Our target is a cytidine deaminase from Agaricomycetes fungi, a type of enzyme that converts cytidine to uridine. The site in question is mostly loops, with a little helix alongside, and the binder was a nanobody.

The target sequence: MTLSSAERNSLIRAAFEAKDKTYSPYSHFPVGAALLALDGAIIQGCSVDNASYADTICAERVAIVKAVSDGITNFRGLAVTSNLFSAISPCGLCRQVLHEFCGPDMPILLVPGDYPSSDVKETTLGRLFPS

The starting nanobody: QVQLQESGGGLEQPGGSLRLSCATSGVSSIIIVTGWYRQAPGKQRELVATFYADGSTHYADFVEGRFTISRDNAKNTVYLQMNGLRPEDTAVYYCHAFVYDYDYYEPLEYWGQGTQVTVSS

Backbone model:
Amino acid sequence: MTLSSAERNSLIRAAFEAKDKTYSPYSHFPVGAALLALDGAIIQGCSVDNASYADTICAERVAIVKAVSDGITNFRGLAVTSNLFSAISPCGLCRQVLHEFCGPDMPILLVPGDYPSSDVKETTLGRLFPS
Amino acid sequence: QVQLQESGGGLEQPGGSLRLSCATSGVSSIIIVTGWYRQAPGKQRELVATFYADGSTHYADFVEGRFTISRDNAKNTVYLQMNGLRPEDTAVYYCHAFVYDYDYYEPLEYWGQGTQVTVSS
Repeated sequence: MTLSSAERNSLIRAAFEAKDKTYSPYSHFPVGAALLALDGAIIQGCSVDNASYADTICAERVAIVKAVSDGITNFRGLAVTSNLFSAISPCGLCRQVLHEFCGPDMPILLVPGDYPSSDVKETTLGRLFPS
Repeated sequence: QVQLQESGGGLEQPGGSLRLSCATSGVSSIIIVTGWYRQAPGKQRELVATFYADGSTHYADFVEGRFTISRDNAKNTVYLQMNGLRPEDTAVYYCHAFVYDYDYYEPLEYWGQGTQVTVSS
């Protein structure tokens, strides 16, 4: 499950595009995500705030729900970005939802908001569950 | 476990000043939003001021420039400087935090136990 340079670049670009579409009036913490389907389709998801912060839907879950609603359930890459200059990982709930549809070896690109000034951190879904 | 500890409340005269502090401990994640709410007797809890992770701030209209929220990153402490106090500012003031938790749980809200501010009438 290795991403080509073109696939990597497309995922990163799509994650940043998704970040620009967020609904973040309560958190001021926009997060963008992009999924790569097996057929090459890219599905964007952006974070959606709620006034009751616990009801906020993370970008990764938005991407998964959107993809599944369109009949896409198999993925081979994910990119996530925010406005922070450090890479952020998916939260526990997002990792659980991703685990339902994504294999442990699927590459995940954690993209700092100042990319390319800071480097992308590449990991896998399986590595995000330390024991 | 995330814990919020308020301090700095008390009794003050109209026109006086108080500085509230909210120290945050137990955070292994990113604090996205920190803020102050207040609740007067018989009223609903209302937002006073918010400090966001990007450094921006927000104030309720009733603050009218009298209060300033700030953060000391080294101490993980958020302050509310309250100037020009009025009797209607009398309330319990609660610290609030919205935290992005990398552990098993999703982003979470935490509340302090509150600190009483009383402005004599």

Residues are numbered sequentially along each chain, not by an antibody scheme. Nothing here was measured: the structures were computed, and each effect on binding is a prediction drawn from the modelled interface.

At the start, the nanobody's CDR1 lay against the target's Ser27, Phe29, Tyr53 and Leu84. CDR2 met Ser27 and His28, and CDR3 reached from Tyr53 to the stretch between Ser89 and Arg95.

The first variant combined alanine 53 to isoleucine, in CDR2, with glutamate 109 to arginine, in CDR3. Applied to the starting design, the pair favored predicted binding. The alanine had made no lasting contact, whereas isoleucine reached the target's hydrophobic Phe29 and Leu84. Arginine lay against the target's Tyr53, as glutamate had, and the binder's Asp54 gained contact with His28. Neither mutation could claim the credit alone, and both were carried forward.

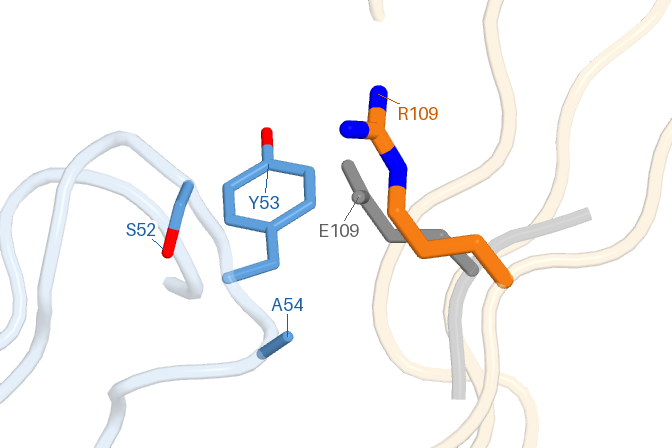
Glutamate 109 to arginine, with the old side chain in gray, the new one in orange, and the target's Ser52, Tyr53 and Ala54 in blue. These views use one predicted model apiece and draw its polar contacts as dashes; the text follows the consensus of the predictions, so the two can differ.

Next came tyrosine 104 to valine, in CDR3, and its computed effect on binding was neutral. Both side chains only grazed the target's Gly92 and Leu93, so there was probably little to lose. We stayed with tyrosine.

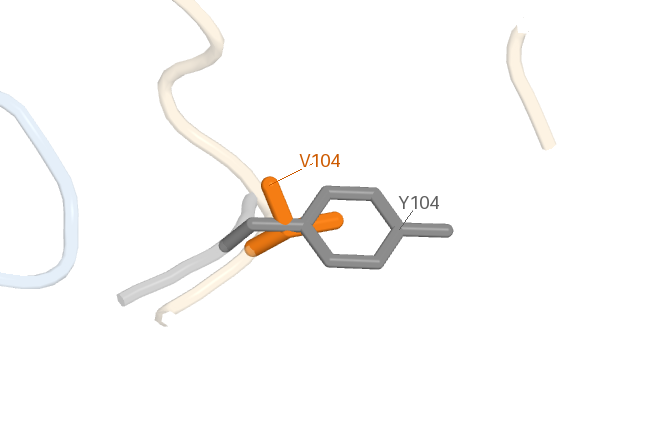
Tyrosine 104 to valine, with no target residue near enough to draw.

Changing threonine 34 to methionine, in CDR1, together with tyrosine 52 to serine, in CDR2, hurt predicted binding badly. The threonine had no consistent contact, but the tyrosine had rested against the target's Tyr26 and His28. The variant could not be placed reliably on the target, and the blame could not be divided.

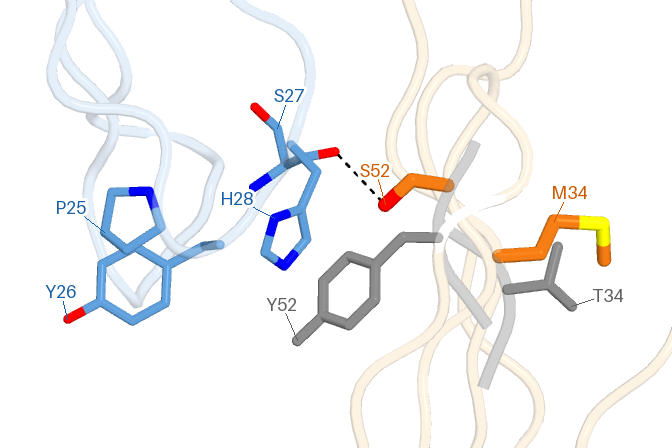
Tyrosine 52 to serine and threonine 34 to methionine, with the target's Pro25 through His28.

With tyrosine 102 to glutamate, in CDR3, the nanobody was predicted to perform worse than the best design so far. Tyrosine had leaned on the target's Ser89. Glutamate instead formed a salt bridge with Arg95 and a backbone hydrogen bond with Gly92, while the binder's Tyr100 lost Phe29. Perhaps the charge pair could not repay the cost of shedding water and shifting the loop.

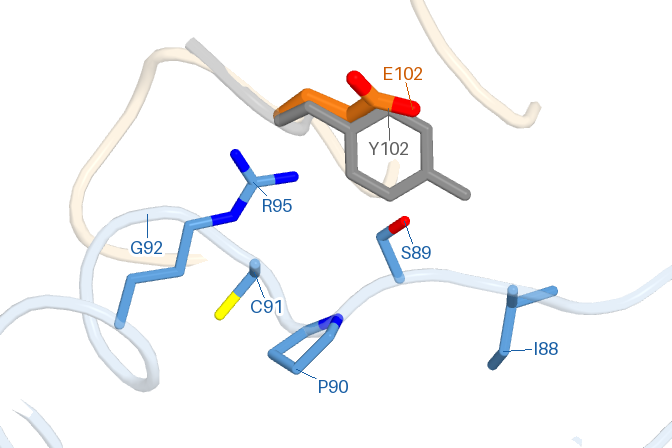
Tyrosine 102 to glutamate, with the target's Ile88 through Gly92 and Arg95.

Applied to the best design so far, valine 33 to alanine disfavored modelled binding. This CDR1 valine had touched the target's Ser27 and Tyr53, and with alanine no dependable binding position emerged. The lost methyl groups had probably filled useful space.

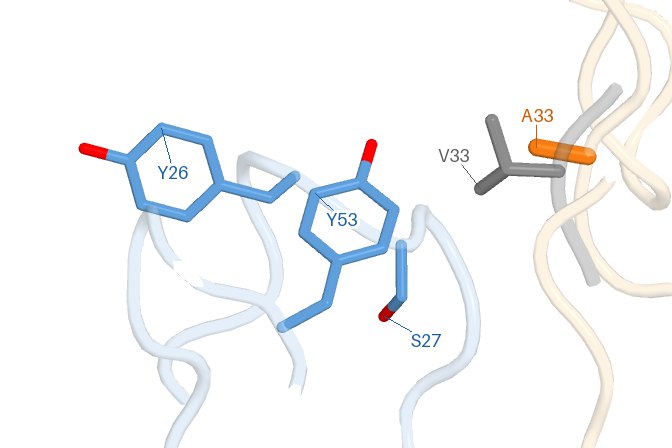
Valine 33 to alanine, with the target's Tyr26, Ser27 and Tyr53.

The predicted effect of aspartate 54 to asparagine, in CDR2, was detrimental. Aspartate had pressed against the target's His28 and hydrogen-bonded to it. Asparagine hardly reached it, and the binder's Ile53 lost Phe29. The two side chains are nearly the same shape, which suggested that the carboxylate mattered.

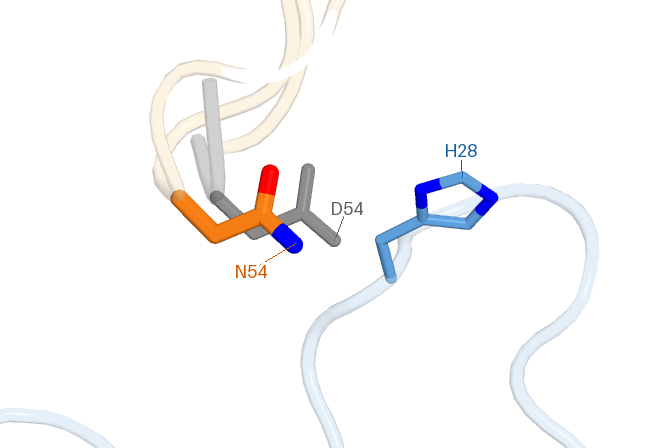
Aspartate 54 to asparagine, with the target's His28.

The tyrosine 52 to phenylalanine change was neutral for computed binding. Phenylalanine kept the contacts with the target's Tyr26 and His28, so the hydroxyl seemed dispensable. Tyrosine stayed.

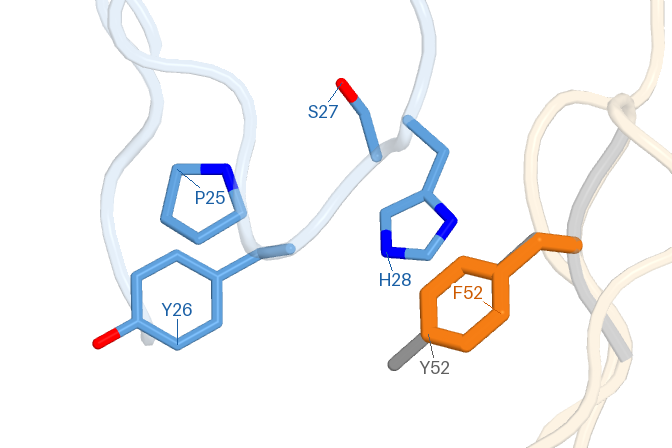
Tyrosine 52 to phenylalanine, with the target's Pro25 through His28.

A variant pairing tyrosine 52 to threonine with phenylalanine 98 to tyrosine was predicted to perform far worse than the best design so far. It removed the ring facing the target's Tyr26 and His28, and added a hydroxyl to the CDR3 ring that had met the target's Tyr53. The model of the complex became unreliable, and either mutation could have been responsible.

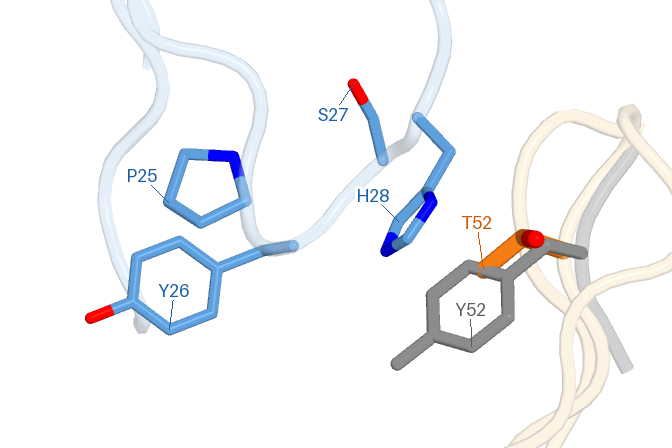
Tyrosine 52 to threonine, with the target's Pro25 through His28.

Applied alone, tyrosine 52 to glutamine strongly disfavored predicted binding, again leaving no trustworthy arrangement. Now we could read the position. Phenylalanine was tolerated, while every variant without the ring fared badly, so the target's Tyr26 and His28 appeared to need a flat aromatic partner.

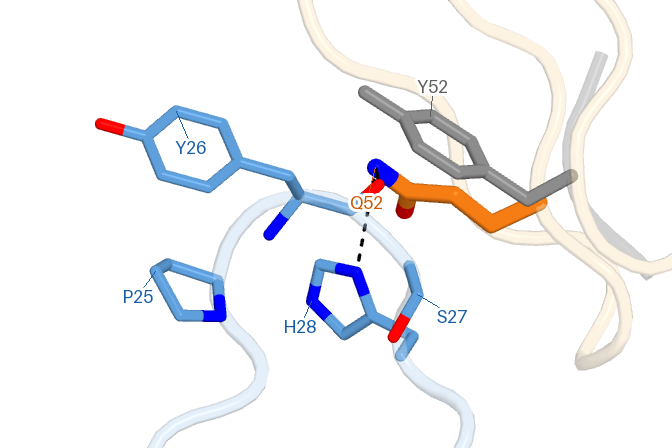
Tyrosine 52 to glutamine, with the target's Pro25 through His28.

The effect of aspartate 54 to tyrosine on modelled binding was detrimental. The ring reached the target's Phe29, Asn83 and Leu84, and hydrogen-bonded to the Leu84 backbone. But position 54 let go of His28, the binder's Ser56 lost its bond there too, and Ile53 lost Phe29. As with asparagine, weakening the hold on His28 seemed costly.

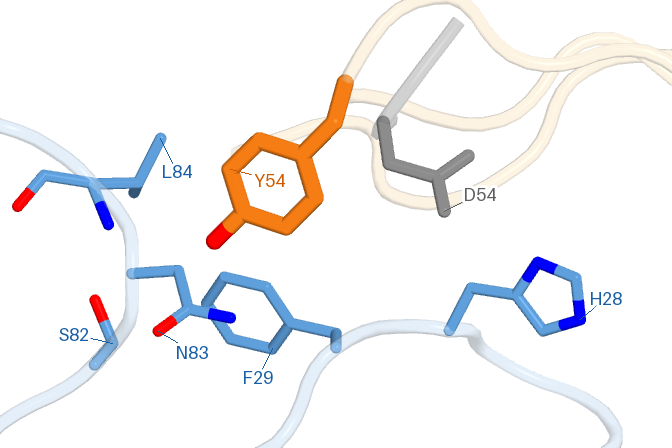
Aspartate 54 to tyrosine, with the target's His28, Phe29 and Ser82 through Leu84.

The isoleucine 53 to tyrosine change hurt predicted binding severely. Isoleucine had nestled against the target's Phe29 and Leu84, whereas the tyrosine variant found no convincing fit. The ring was plausibly too bulky for that spot.

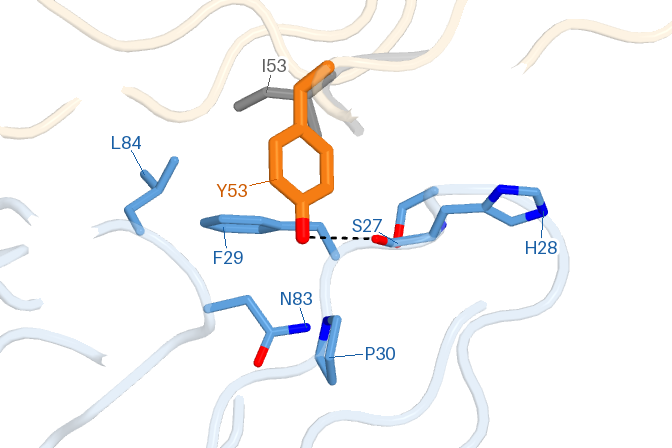
Isoleucine 53 to tyrosine, with the target's Ser27 through Pro30, Asn83 and Leu84.

With serine 56 to glycine, in CDR2, predicted binding was on a par with the best design so far. The serine's hydrogen bond to the target's His28 disappeared, so it apparently contributed little. Serine was retained.

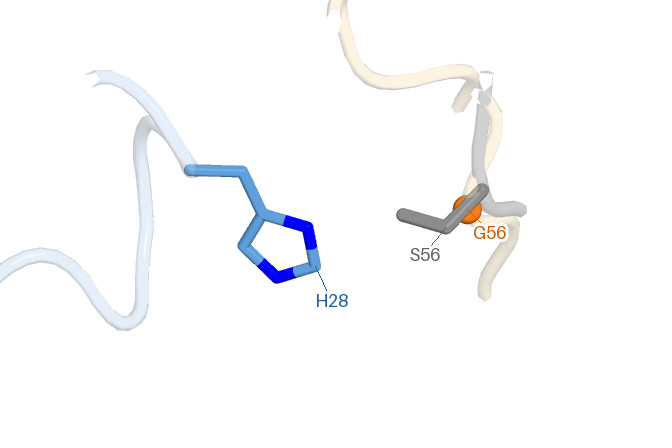
Serine 56 to glycine, with the target's His28.

Applied to the best design so far, proline 107 to tyrosine, in CDR3, strongly favored computed binding. Proline by then had no stable contact, while tyrosine reached the target's Cys58 and Cys91. The binder's Tyr100 gained Ile88 and a hydrogen bond to the Pro90 backbone, and Tyr105 bonded to Gly92, backbone to backbone. In exchange, Tyr100 gave up Phe29 and its bond to Cys91, and Ile53 lost Leu84. The ring probably filled vacant space and reseated the loop. This mutation was carried forward.

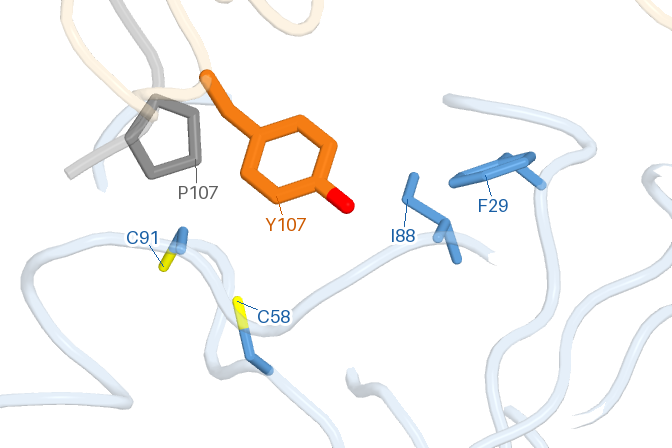
Proline 107 to tyrosine, with the target's Phe29, Cys58, Ile88 and Cys91.

The predicted effect of tyrosine 102 to leucine was favorable. In this background, neither residue held any lasting contact with the target, but the binder's Tyr100 recovered its hydrogen bond to the Cys91 backbone. The benefit may have been indirect, through the shape of the loop. Leucine was kept.

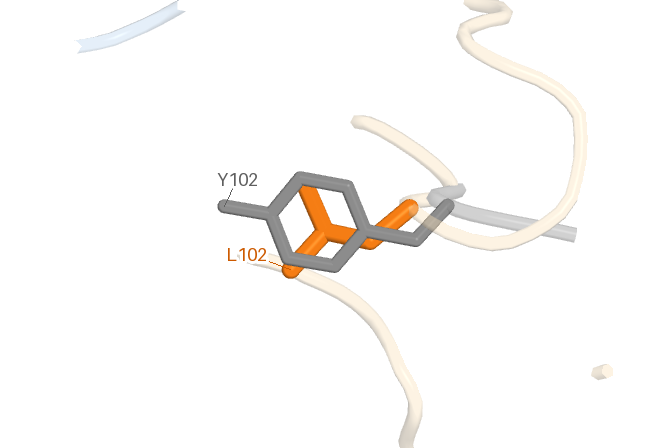
Tyrosine 102 to leucine, with no target residue near enough to draw.

The isoleucine 30 to leucine change, in CDR1, was neutral for modelled binding. Leucine kept the contact with the target's Leu84 and added Phe29, yet either hydrophobic shape seemed to serve. Isoleucine remained.

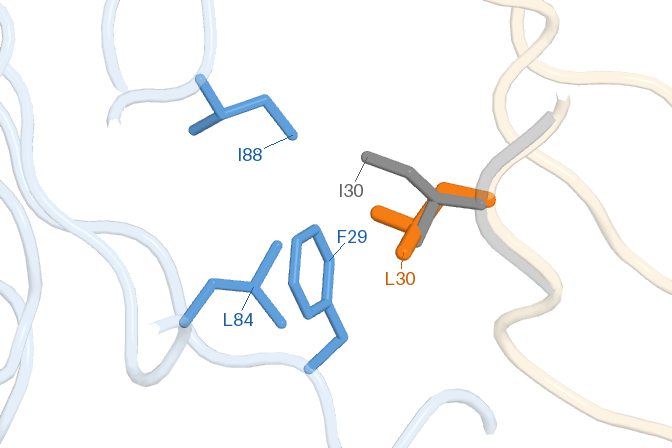
Isoleucine 30 to leucine, with the target's Phe29, Leu84 and Ile88.

The tyrosine 100 to arginine variant was predicted to perform far worse than the best design so far. This CDR3 tyrosine had lain against the target's Ile88 and Cys91 and hydrogen-bonded to the backbone of Ser89, Pro90 and Cys91. Arginine kept only the Ser89 bond and the Cys91 contact. The binder's Tyr105 also lost Cys91, although Val33 picked up the target's Tyr53. A flexible, charged chain seemed a poor substitute for the ring.

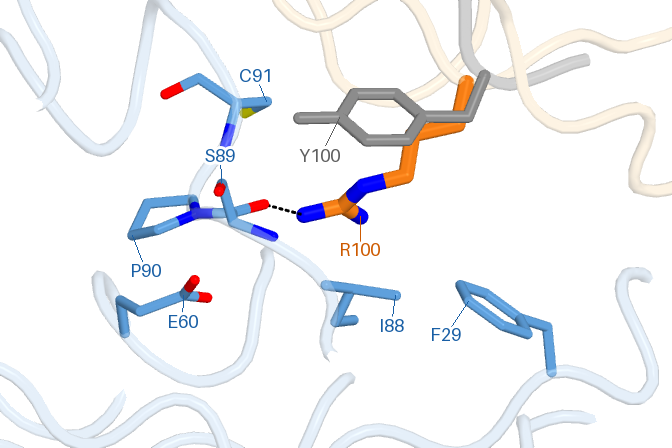
Tyrosine 100 to arginine, with the target's Phe29, Glu60 and Ile88 through Cys91.

Applied together, serine 56 to tyrosine and tyrosine 105 to histidine disfavored predicted binding. Position 56 traded its hydrogen bond with the target's His28 for ring packing. In CDR3, histidine kept the Gly92 bond and the Arg95 contact, and added a hydrogen bond to Arg95. However, it lost Cys91, as did the backbone-directed bond from the binder's Tyr100. Loosening around Cys91 may have mattered, but neither mutation was tested alone.

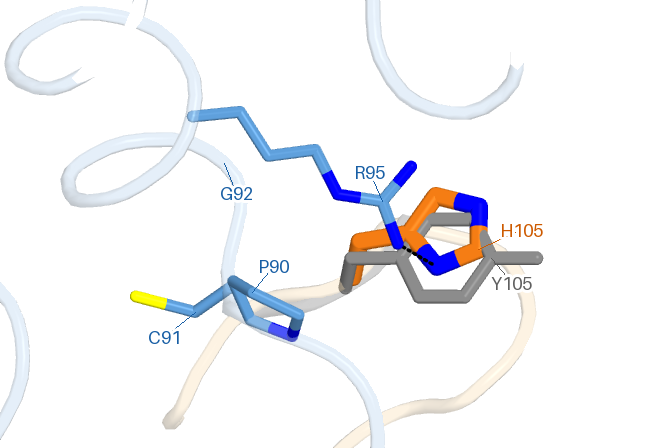
Tyrosine 105 to histidine, with the target's Pro90 through Gly92 and Arg95.

The computed effect of tyrosine 100 to asparagine on binding was highly detrimental. The short side chain held no consistent contact. Once more the binder's Tyr105 lost Cys91, while Val33 gained the target's Tyr53. With both a long and a short polar replacement faring poorly, tyrosine's combination of packing and hydrogen bonding looked essential.

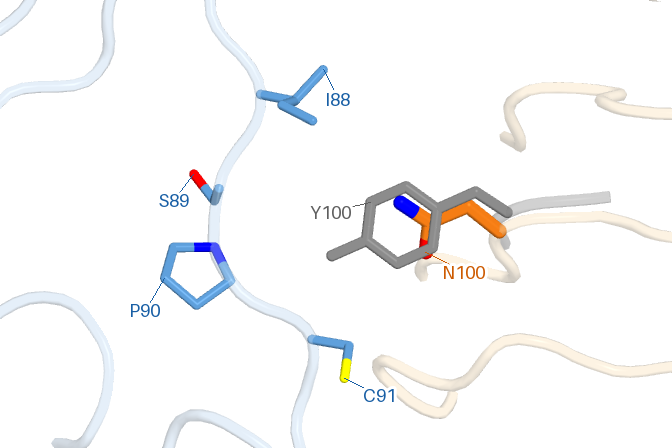
Tyrosine 100 to asparagine, with the target's Ile88 through Cys91.

The best design overall therefore carried alanine 53 to isoleucine, tyrosine 102 to leucine, proline 107 to tyrosine and glutamate 109 to arginine. It was predicted to bind far better than the start, with a confidently modelled interface.

Its sequence: QVQLQESGGGLEQPGGSLRLSCATSGVSSIIIVTGWYRQAPGKQRELVATFYIDGSTHYADFVEGRFTISRDNAKNTVYLQMNGLRPEDTAVYYCHAFVYDLDYYEYLRYWGQGTQVTVSS

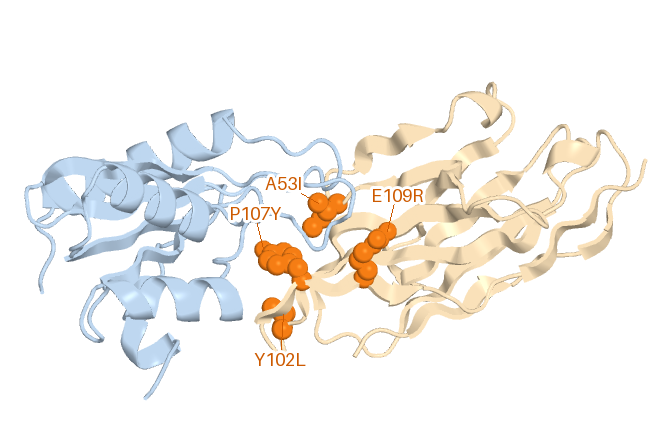
The final complex, with the target in pale blue, the nanobody in pale orange and the mutated side chains as orange spheres.

So what does this target want? Around its Cys91, the predictions favored aromatic packing from CDR3: Tyr100 against Ile88 and the neighboring backbone, Tyr107 reaching Cys58, and, less certainly, Tyr105 beside Arg95. Leucine helped at binder position 102 without direct contact. Around the target's Ser27, His28 and Phe29, they favored valine at 33, an aromatic ring at 52, isoleucine at 53 and aspartate at 54. The binder's His96, Phe98 and Arg109 covered the target's Tyr53, though none was tested alone.

Positions 30, 56 and 104 tolerated the single mutations tried. The predictions argued against removing the rings at 52 or 100, shrinking 33, putting tyrosine at 53, replacing the aspartate at 54, or placing glutamate at 102, even with its salt bridge.